# Mutations in an antibody Fv modelled against a plant signal peptidase I

The starting design was an antibody Fv that sat against several loops and a short helix of signal peptidase I from Mesangiospermae, with VH supplying most of the interface. All structures and binding effects described here were computed, and none was measured.

Target: MFLLWSTFSEIRFIPSSSMFPTLRVGDRIIIEKVVYLDENFSIARALLSSHSRASYFFRSPAINDIVTFRAPEQEPGFAKDSVFIKRIVAKAGDLVQVRDGSLYVNGVAQVENFIAERPSYTSNLTYVPKGHVYVLGDNRNNSYDSHNWGPLPMDKIVGKYVMCCYRPSNH

Starting design: VH: QVQLVQSGAEVKKPGASVKVSCKAFGYTFTYRFIHWVRQAPGQGLEWVGWISPYNGNTKYAQKFQGRVTMTRDTSISTAYMELSRLRSDDTAVYYCARNVWSDDYGYLDVWGQGTMVTVSS VL: DIQMTQSPSSVSASVGDRVTIACRASQDIVYLLNWYQQRPGKAPQLLIYAADSLYSGVPSRFSGSGSGTDFTLTINSLQPEDFATYYCQQSFDIRFTFGGGTKLEIK

The predicted pose of the binder on its target:
């Protein structure tokens, strides 16, 4: 149990304020190592990977999952080891826009009690394509996320936040 | 090879406008913010603002709000900064720089060569 | 806005010296601070990010430290190419701000 769990999880340090107040700089967090797949691909992968590891490695994207991911494109010598953490706020097929201080998904204003403050920007009206999610930081006005660079390919997701296991007292 | 190439030097009279271009090479232009930073002769670096090439959203330093407009043309991977109602104290080298996201807003890893804008009567 | 204050504004030193440059933020920015070097007539170049992380290709004689509001850049055993102006820059807020700069001159 412990050895299998440690194979599928890791502890990571939080280096940014983009997920404030949910995560704070200096936090140590437990990340489950995952592969996010769309529903049709997930079904096919589960059937092909009926070994015990497949059920723990594969997830369908869920709204409010907090995920770690690599940059969509990295060139040799630049940022290739960088890992980011953001919240999934929309999935494939959703129509997304931030406007008038709120996130709208499919025309419905979202009530989001976990954000630091209401967003002060307007984003493009965006359809989330198949194989993608839309991610935002909980510190909406101080986050580099999908409102800046568009939907995130799910194959860039490398982990899912489970819990904070250490928080420095000065943060 | 990643690089940013800026338009050439400009000489302007007070009250005019200037538009500086910054063309990106060697990476996906829409994935990185472009920042504009200026430096008056003998002075330090002053942040002017940023633009998201993906959606055209901008943020400007309060000092420039109302006088600066940042735009981009994704079909040619080019960002622009236009500064209006020029004054003699706008004389500076204007740099564009690429943002790399690793932490919250990260750092500026690649800079253009700079564009000298001289404002004189 | 987050204001960045650098000191000293200039320093004279000799090749082989150790130099320390300070940067103070007007609020707690944790460790979200970058250092740039600008040689005369050139664009700035990144030296250090996240307070203490050396950017690719930067010599190990450069080091950064600090957290909260107080940060330092240290150059051990100065080389001729190190005579330049150094700027700190906070990345805690999307609206970047730079320190006033520290000019390092040859004695």
């Amino acid at each position: 149990m412990f050895l299998l769990w440690s194979t599928f999880s890791e502890i990571r340090f939080i280096p940014s304020s983009s997920m404030f107040p949910t995560l704070r700089v200096g936090d140590r967090i437990i990340i489950e190592k995952v592969v996010y797949l769309d529903e049709n691909f997930s079904i096919a992968r589960a059937l092909l990977s009926s070994h015990s590891r497949a059920s723990y490695f594969f997830r369908s994207p869920a709204i409010n999952d907090i995920v770690t991911f690599r940059a969509p494109e990295q060139e040799p010598g630049f940022a290739k080891d960088s890992v980011f953490i953001k919240r999934i706020v929309a999935k494939a097929g959703d129509l997304v826009q931030v406007r008038d201080g709120s996130l709208y998904v499919n025309g419905v204003a979202q009530v989001e009690n976990f954000i630091a403050e209401r967003p002060s920007y307007t984003s493009n009206l965006t359809y989330v394509p198949k194989g993608h999610v839309y991610v935002l930081g909980d510190n909406r006005n101080n986050s580099y996320d999908s409102h800046n660079w568009g939907p995130l390919p799910m194959d860039k997701i490398v982990g899912k936040y489970v819990m904070c296991c250490y928080r420095p007292s000065n943060h | 090879q990643v690089q940013l190439v800026q338009s050439g030097a400009e000489v302007k009279k007070p009250g005019a406008s200037v538009k500086v271009s910054c063309k990106a090479f060697g990476y996906t232009f829409t994935y990185r913010f472009i920042h504009w930073v200026r430096q008056a002769p003998g002075q330090g670096l002053e942040w002017v603002g940023w633009i998201s090439p993906y959606n055209g959203n901008t943020k400007y330093a309060q000092k420039f709000q109302g006088r600066v407009t940042m735009t981009r043309d994704t079909s040619i991977s080019t960002a622009y900064m236009e500064l209006s109602r020029l004054r003699s104290d706008d004389t500076a080298v204007y740099y564009c720089a690429r943002n790399v996201w690793s932490d919250d807003y990260g750092y500026l890893d690649v800079w253009g060569q700079g564009t000298m804008v001289t404002v004189s009567s | 806005d987050i204001q960045m204050t650098q000191s000293p504004s200039s320093v004279s030193a000799s090749v082989g010296d150790r130099v320390t440059i300070a940067c103070r933020a007007s609020q707690d920015i944790v460790y979200l601070l970058n250092w740039y070097q600008q040689r005369p007539g050139k664009a700035p170049q990144l030296l250090i990010y996240a307070a203490d992380s050396l950017y690719s290709g930067v010599p190990s004689r450069f080091s950064g430290s600090g957290s909260g509001t107080d940060f330092t850049l240290t150059i051990n055993s100065l080389q001729p190419e190190d005579f330049a102006t150094y700027y700190c820059q906070q990345s805690f807020d999307i609206r970047f701000t730079f320190g006033g700069g520290t000019k390092l001159e040859i004695k």

Numbering is sequential along each chain, and binder residues are labelled VH or VL. Target Tyr144 was surrounded by VH Tyr31, Phe33, Trp101 and Tyr105, while CDR-H2 lay along the helix spanning target Ser146 to Trp149. VH Thr28 hydrogen-bonded to target Glu73, and VL Tyr31 rested against target Phe13 and Pro15.

Trial 1. VH Y54H, in CDR-H2, gave a poorer predicted binder than the starting design. The tyrosine had lain against target Asn148, Trp149 and Gly150 at the end of the helix. The variant could not be placed reliably, but the smaller, more polar histidine may have covered this surface less well.

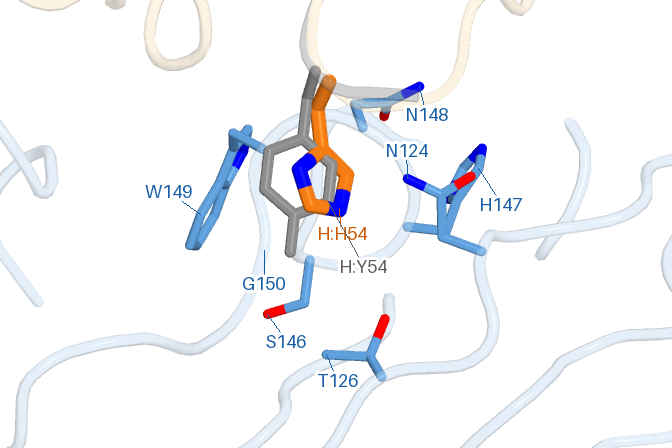
VH Y54H near target Asn148, Trp149 and Gly150, with the old side chain in gray, the new one in orange and target residues in blue. Here and below, any dashes link polar atoms that lie close in one sampled model; the text counts only contacts that most of the models share.

Trial 2. VH Y31S/D104S/Y105R was predicted to weaken binding. VH Tyr31 had contacted target Pro72 and Glu73, VH Asp104 had grazed target Ser16, and VH Tyr105 had covered target Asn142 to Tyr144. Removing two aromatic rings plausibly cost packing, but no dependable pose emerged and the mutations' effects could not be separated.

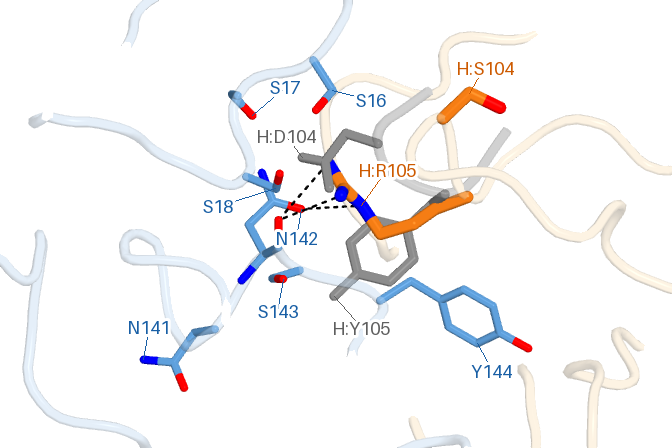
VH Y105R and D104S beside target Ser16 to Ser18 and Asn141 to Tyr144.

Trial 3. VH Y31N/D103N was a predicted loss. It replaced the ring beside target Pro72 and Glu73 with a short amide, and neutralized an aspartate that had only brushed target Pro15 and Ser16. The new contacts were uncertain, and either mutation could have been responsible.

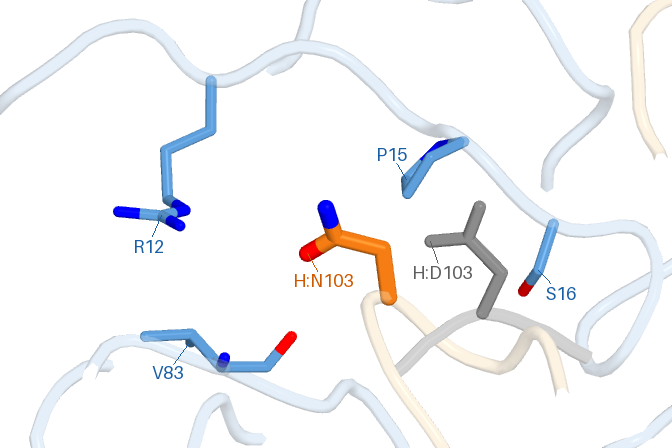
VH D103N, overlaid on the earlier design's pose, near target Arg12, Pro15, Ser16 and Val83.

Trial 4. VH W101D, in CDR-H3, lowered predicted affinity. The tryptophan had occupied a largely nonpolar patch formed by target Ala71, Pro72, Phe84 and Tyr144. Although the variant's placement was unresolved, a carboxylate there would probably have shed water without finding a compensating charge.

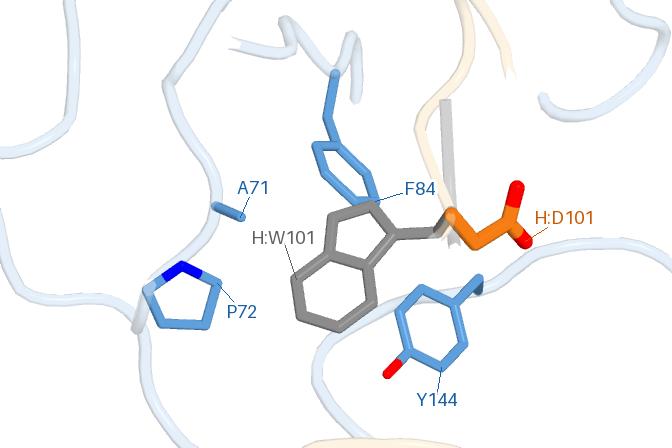
VH W101D among target Ala71, Pro72, Phe84 and Tyr144.

Trial 5. VH R98Q/VL D93Y was expected to hurt binding. VH Arg98 had made no persistent target contact, and VL Asp93 had only just reached target Asn142. These sparse contacts did not explain the loss, and the variant had no trustworthy pose.

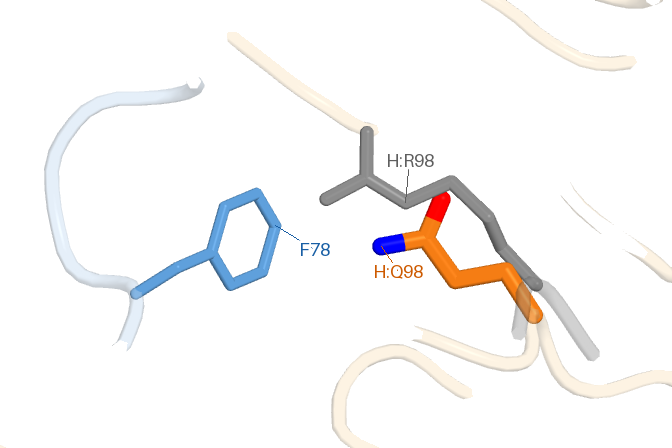
VH R98Q shown with target Phe78.

Trial 6. VL D93Y alone, in CDR-L3, gave a poorer predicted binder. This mutation therefore sufficed for a loss, leaving the effect of VH R98Q unknown. A bulky ring may have been hard to accommodate beside target Asn142, but the model was too uncertain to show this.

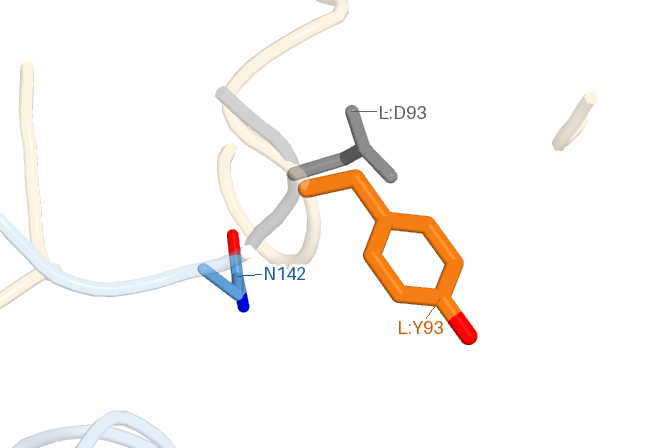
VL D93Y beside target Asn142.

Trial 7. VH Y54T produced a large predicted loss. No reliable arrangement was found, but the short, branched threonine presumably could not span target Asn148, Trp149 and Gly150 as tyrosine had. Together with the milder loss for histidine, this suggested that the site favored a large aromatic ring.

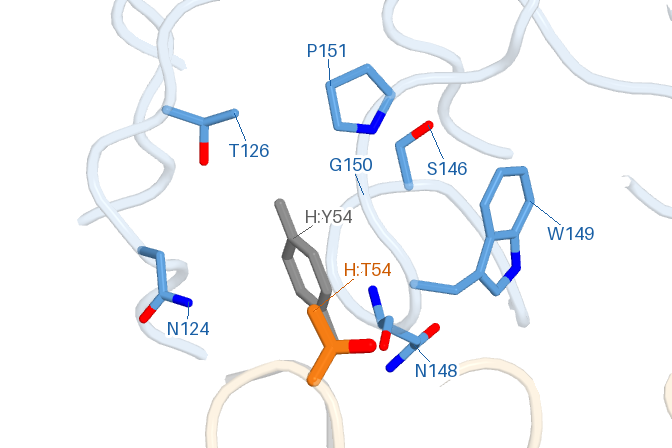
VH Y54T, overlaid on the earlier design's pose, near target Asn124, Thr126 and Asn148 to Pro151.

Trial 8. VH Y105L left predicted affinity about the same and was not retained. Tyrosine had stretched across target Asn142, Ser143 and Tyr144, whereas leucine kept only a glancing contact with target Asn142. The ring was apparently replaceable in this design, despite its broad footprint.

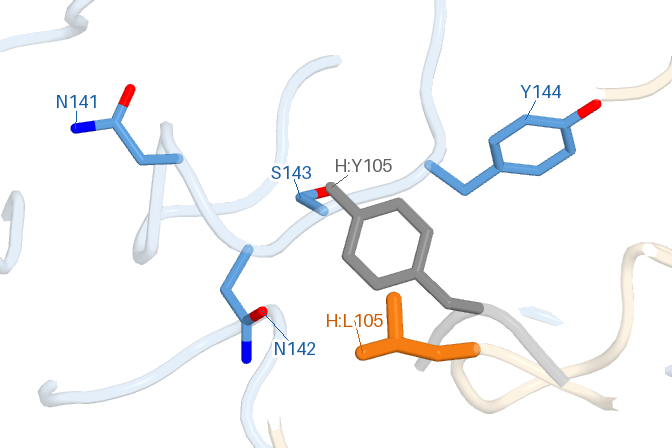
VH Y105L alongside target Asn141 to Tyr144.

Trial 9. VL L32F, in CDR-L1, was predicted to weaken binding, so the starting design remained the current lead. Leucine had made marginal contact with target Pro15. Aromatic rings often stack well on proline, but this site may have lacked room for one; the variant's position was too doubtful to tell.

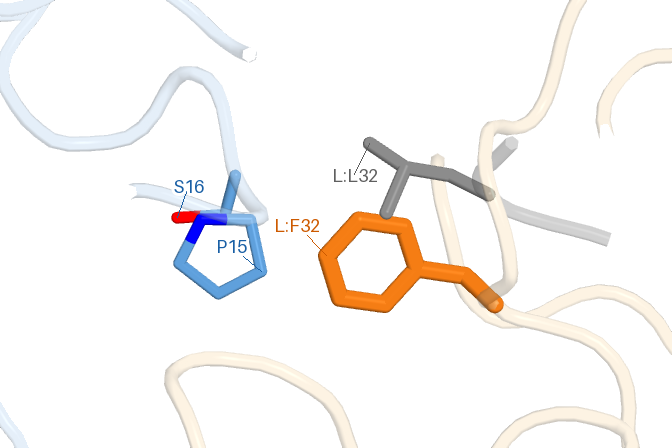
VL L32F next to target Pro15 and Ser16.

Trial 10. VH N55S/W101P was a predicted gain and became the current lead. VH Ser55 gave up the asparagine's hydrogen bond to the backbone of target His147, only skimming that residue and target Asn124. VH Pro101 lost the tryptophan's contacts with target Ala71 and Pro72, but stayed against target Phe84 and Tyr144 and hydrogen-bonded through its backbone to target Ser82. VH Tyr105 also gained a hydrogen bond to target Asn142. A compact, rigid proline may have seated CDR-H3 better, although neither mutation was tested alone.

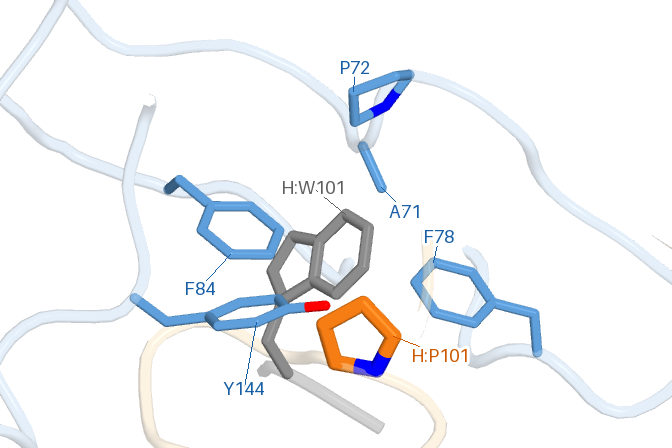
VH W101P among target Ala71, Pro72, Phe78, Phe84 and Tyr144.

Trial 11. VH R32Y, in CDR-H1, made no clear difference to predicted binding and was not kept. Tyrosine preserved the arginine's hydrogen bond to the backbone of target Glu73 and added packing against target Glu75 and Phe78. VH Tyr107 gained a hydrogen bond to the backbone of target Ala79, and a close approach of like charges between VH Asp109 and target Glu75 disappeared. Losing a positive charge beside this acidic loop may have offset these changes.

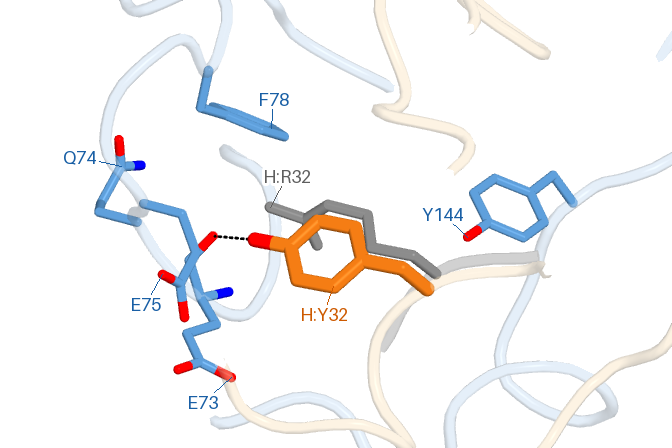
VH R32Y near target Glu73 to Glu75, Phe78 and Tyr144.

Trial 12. VH D109N with VL Y49F/I94L gave a better predicted binder, and all three mutations entered the current lead. VH Asn109 removed the negative charge near target Glu75, leaving a faint contact. In the framework, VL Phe49 lost the tyrosine's contact with target Ala79. VL Leu94 settled against target Asn142, which isoleucine had scarcely reached. Relief of repulsion and closer packing were both plausible causes, but neither was isolated.

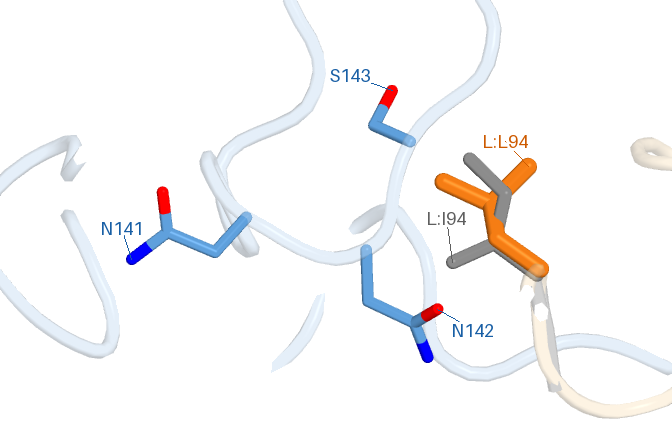
VL I94L beside target Asn141, Asn142 and Ser143.

Trial 13. With VL F92V, in CDR-L3, predicted affinity was lower than for the current lead. Phenylalanine had rested on target Val25, whereas valine made no lasting target contact. VH Tyr105 also lost its hydrogen bonds and packing with target Asn142, suggesting that the VL ring helped to position CDR-H3.

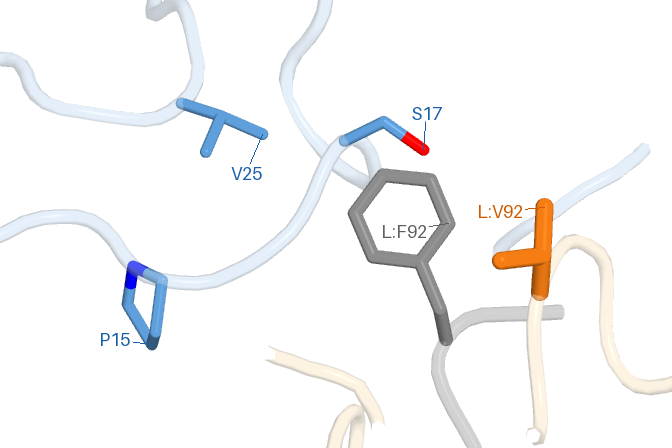
VL F92V near target Pro15, Ser17 and Val25.

Trial 14. VH N99K, in CDR-H3, was predicted to weaken binding greatly. Like asparagine, lysine hardly met target Tyr144, but VH Pro101 came away from target Phe84 and Tyr144, and VH Tyr54 lost a hydrogen bond to target Thr126. New contacts from VH Asp103 to target Ser18, Phe84 and Lys86, the last a salt bridge, did not compensate. Accommodating the charged amine may have shifted the loop off its nonpolar patch.

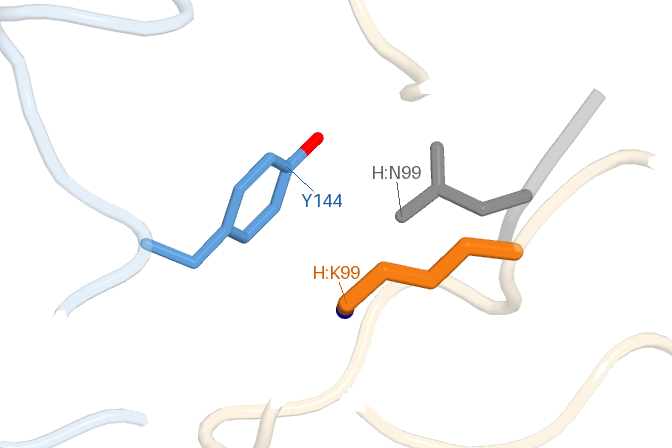
VH N99K beside target Tyr144.

Trial 15. VH V100I was expected to hurt binding. Both side chains lay against target Glu75 and Phe78, but neighboring contacts changed. The salt bridge with target Lys86 passed from VH Asp104 to VH Asp103, which left target Pro15, and VH Tyr105 lost a hydrogen bond to the backbone of target Ser143. One extra carbon appeared enough to rearrange the loop.

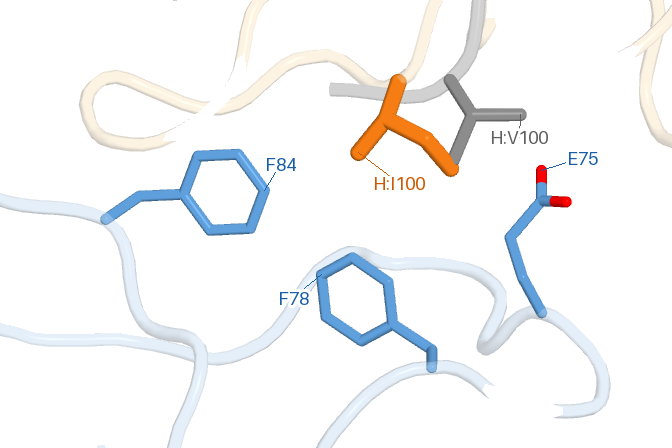
VH V100I among target Glu75, Phe78 and Phe84.

Trial 16. VH N99M was predicted to strengthen binding and was carried forward. Methionine packed against target Tyr144, which asparagine had merely grazed, and VH Asp104 also closed onto that ring. VH Tyr105 lost its hydrogen bond to the backbone of target Asn142, and VL Leu94 lost its packing there. Since the similarly long lysine had fared much worse, the gain probably depended on combining reach with an uncharged, nonpolar side chain.

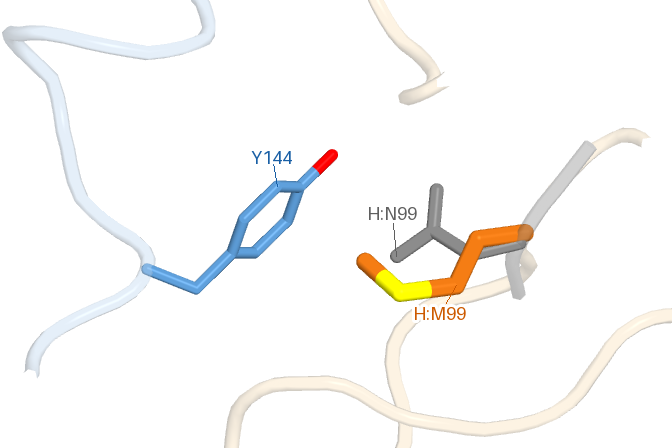
VH N99M beside target Tyr144.

The design from trial 16 was the best overall and a far better predicted binder than the start, with a confidently modelled interface. It carried VH N55S/N99M/W101P/D109N and VL Y49F/I94L.

Final design: VH: QVQLVQSGAEVKKPGASVKVSCKAFGYTFTYRFIHWVRQAPGQGLEWVGWISPYSGNTKYAQKFQGRVTMTRDTSISTAYMELSRLRSDDTAVYYCARMVPSDDYGYLNVWGQGTMVTVSS VL: DIQMTQSPSSVSASVGDRVTIACRASQDIVYLLNWYQQRPGKAPQLLIFAADSLYSGVPSRFSGSGSGTDFTLTINSLQPEDFATYYCQQSFDLRFTFGGGTKLEIK

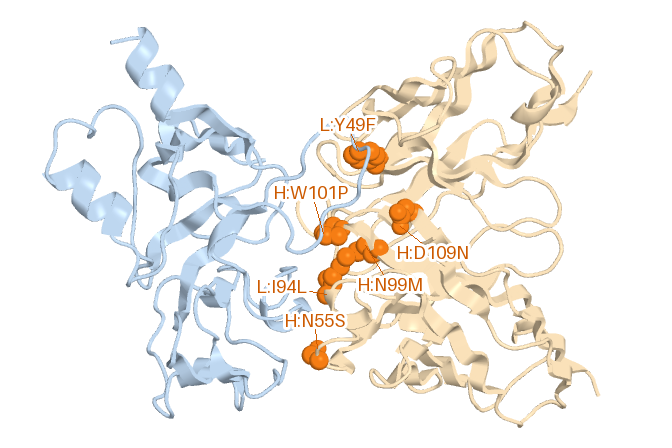
The final complex, with the target in pale blue, the binder in pale orange and side chains that differ from the start as orange spheres.

Overall, the predictions favored nonpolar packing around target Tyr144 and Phe84, supplied by VH Phe33, Met99 and Pro101, and a large aromatic ring at VH 54 against the end of the target helix. They also favored keeping VL Phe92 on target Val25 and VL Leu32 on target Pro15. Support for VH Tyr31 came only from combined mutations, and VH 105 tolerated leucine in the starting design.

Around this core, the favored design complemented the target's charges. VH Arg32 and Arg98 formed salt bridges with target Glu75, the neutral VH Asn109 hydrogen-bonded to it, and VH Asp104 paired with target Lys86. The predictions argued against placing aspartate at VH 101 or lysine at VH 99, shrinking VH Tyr54 or VL Phe92, and introducing the bulkier residues tried at VH 100, VL 32 and VL 93.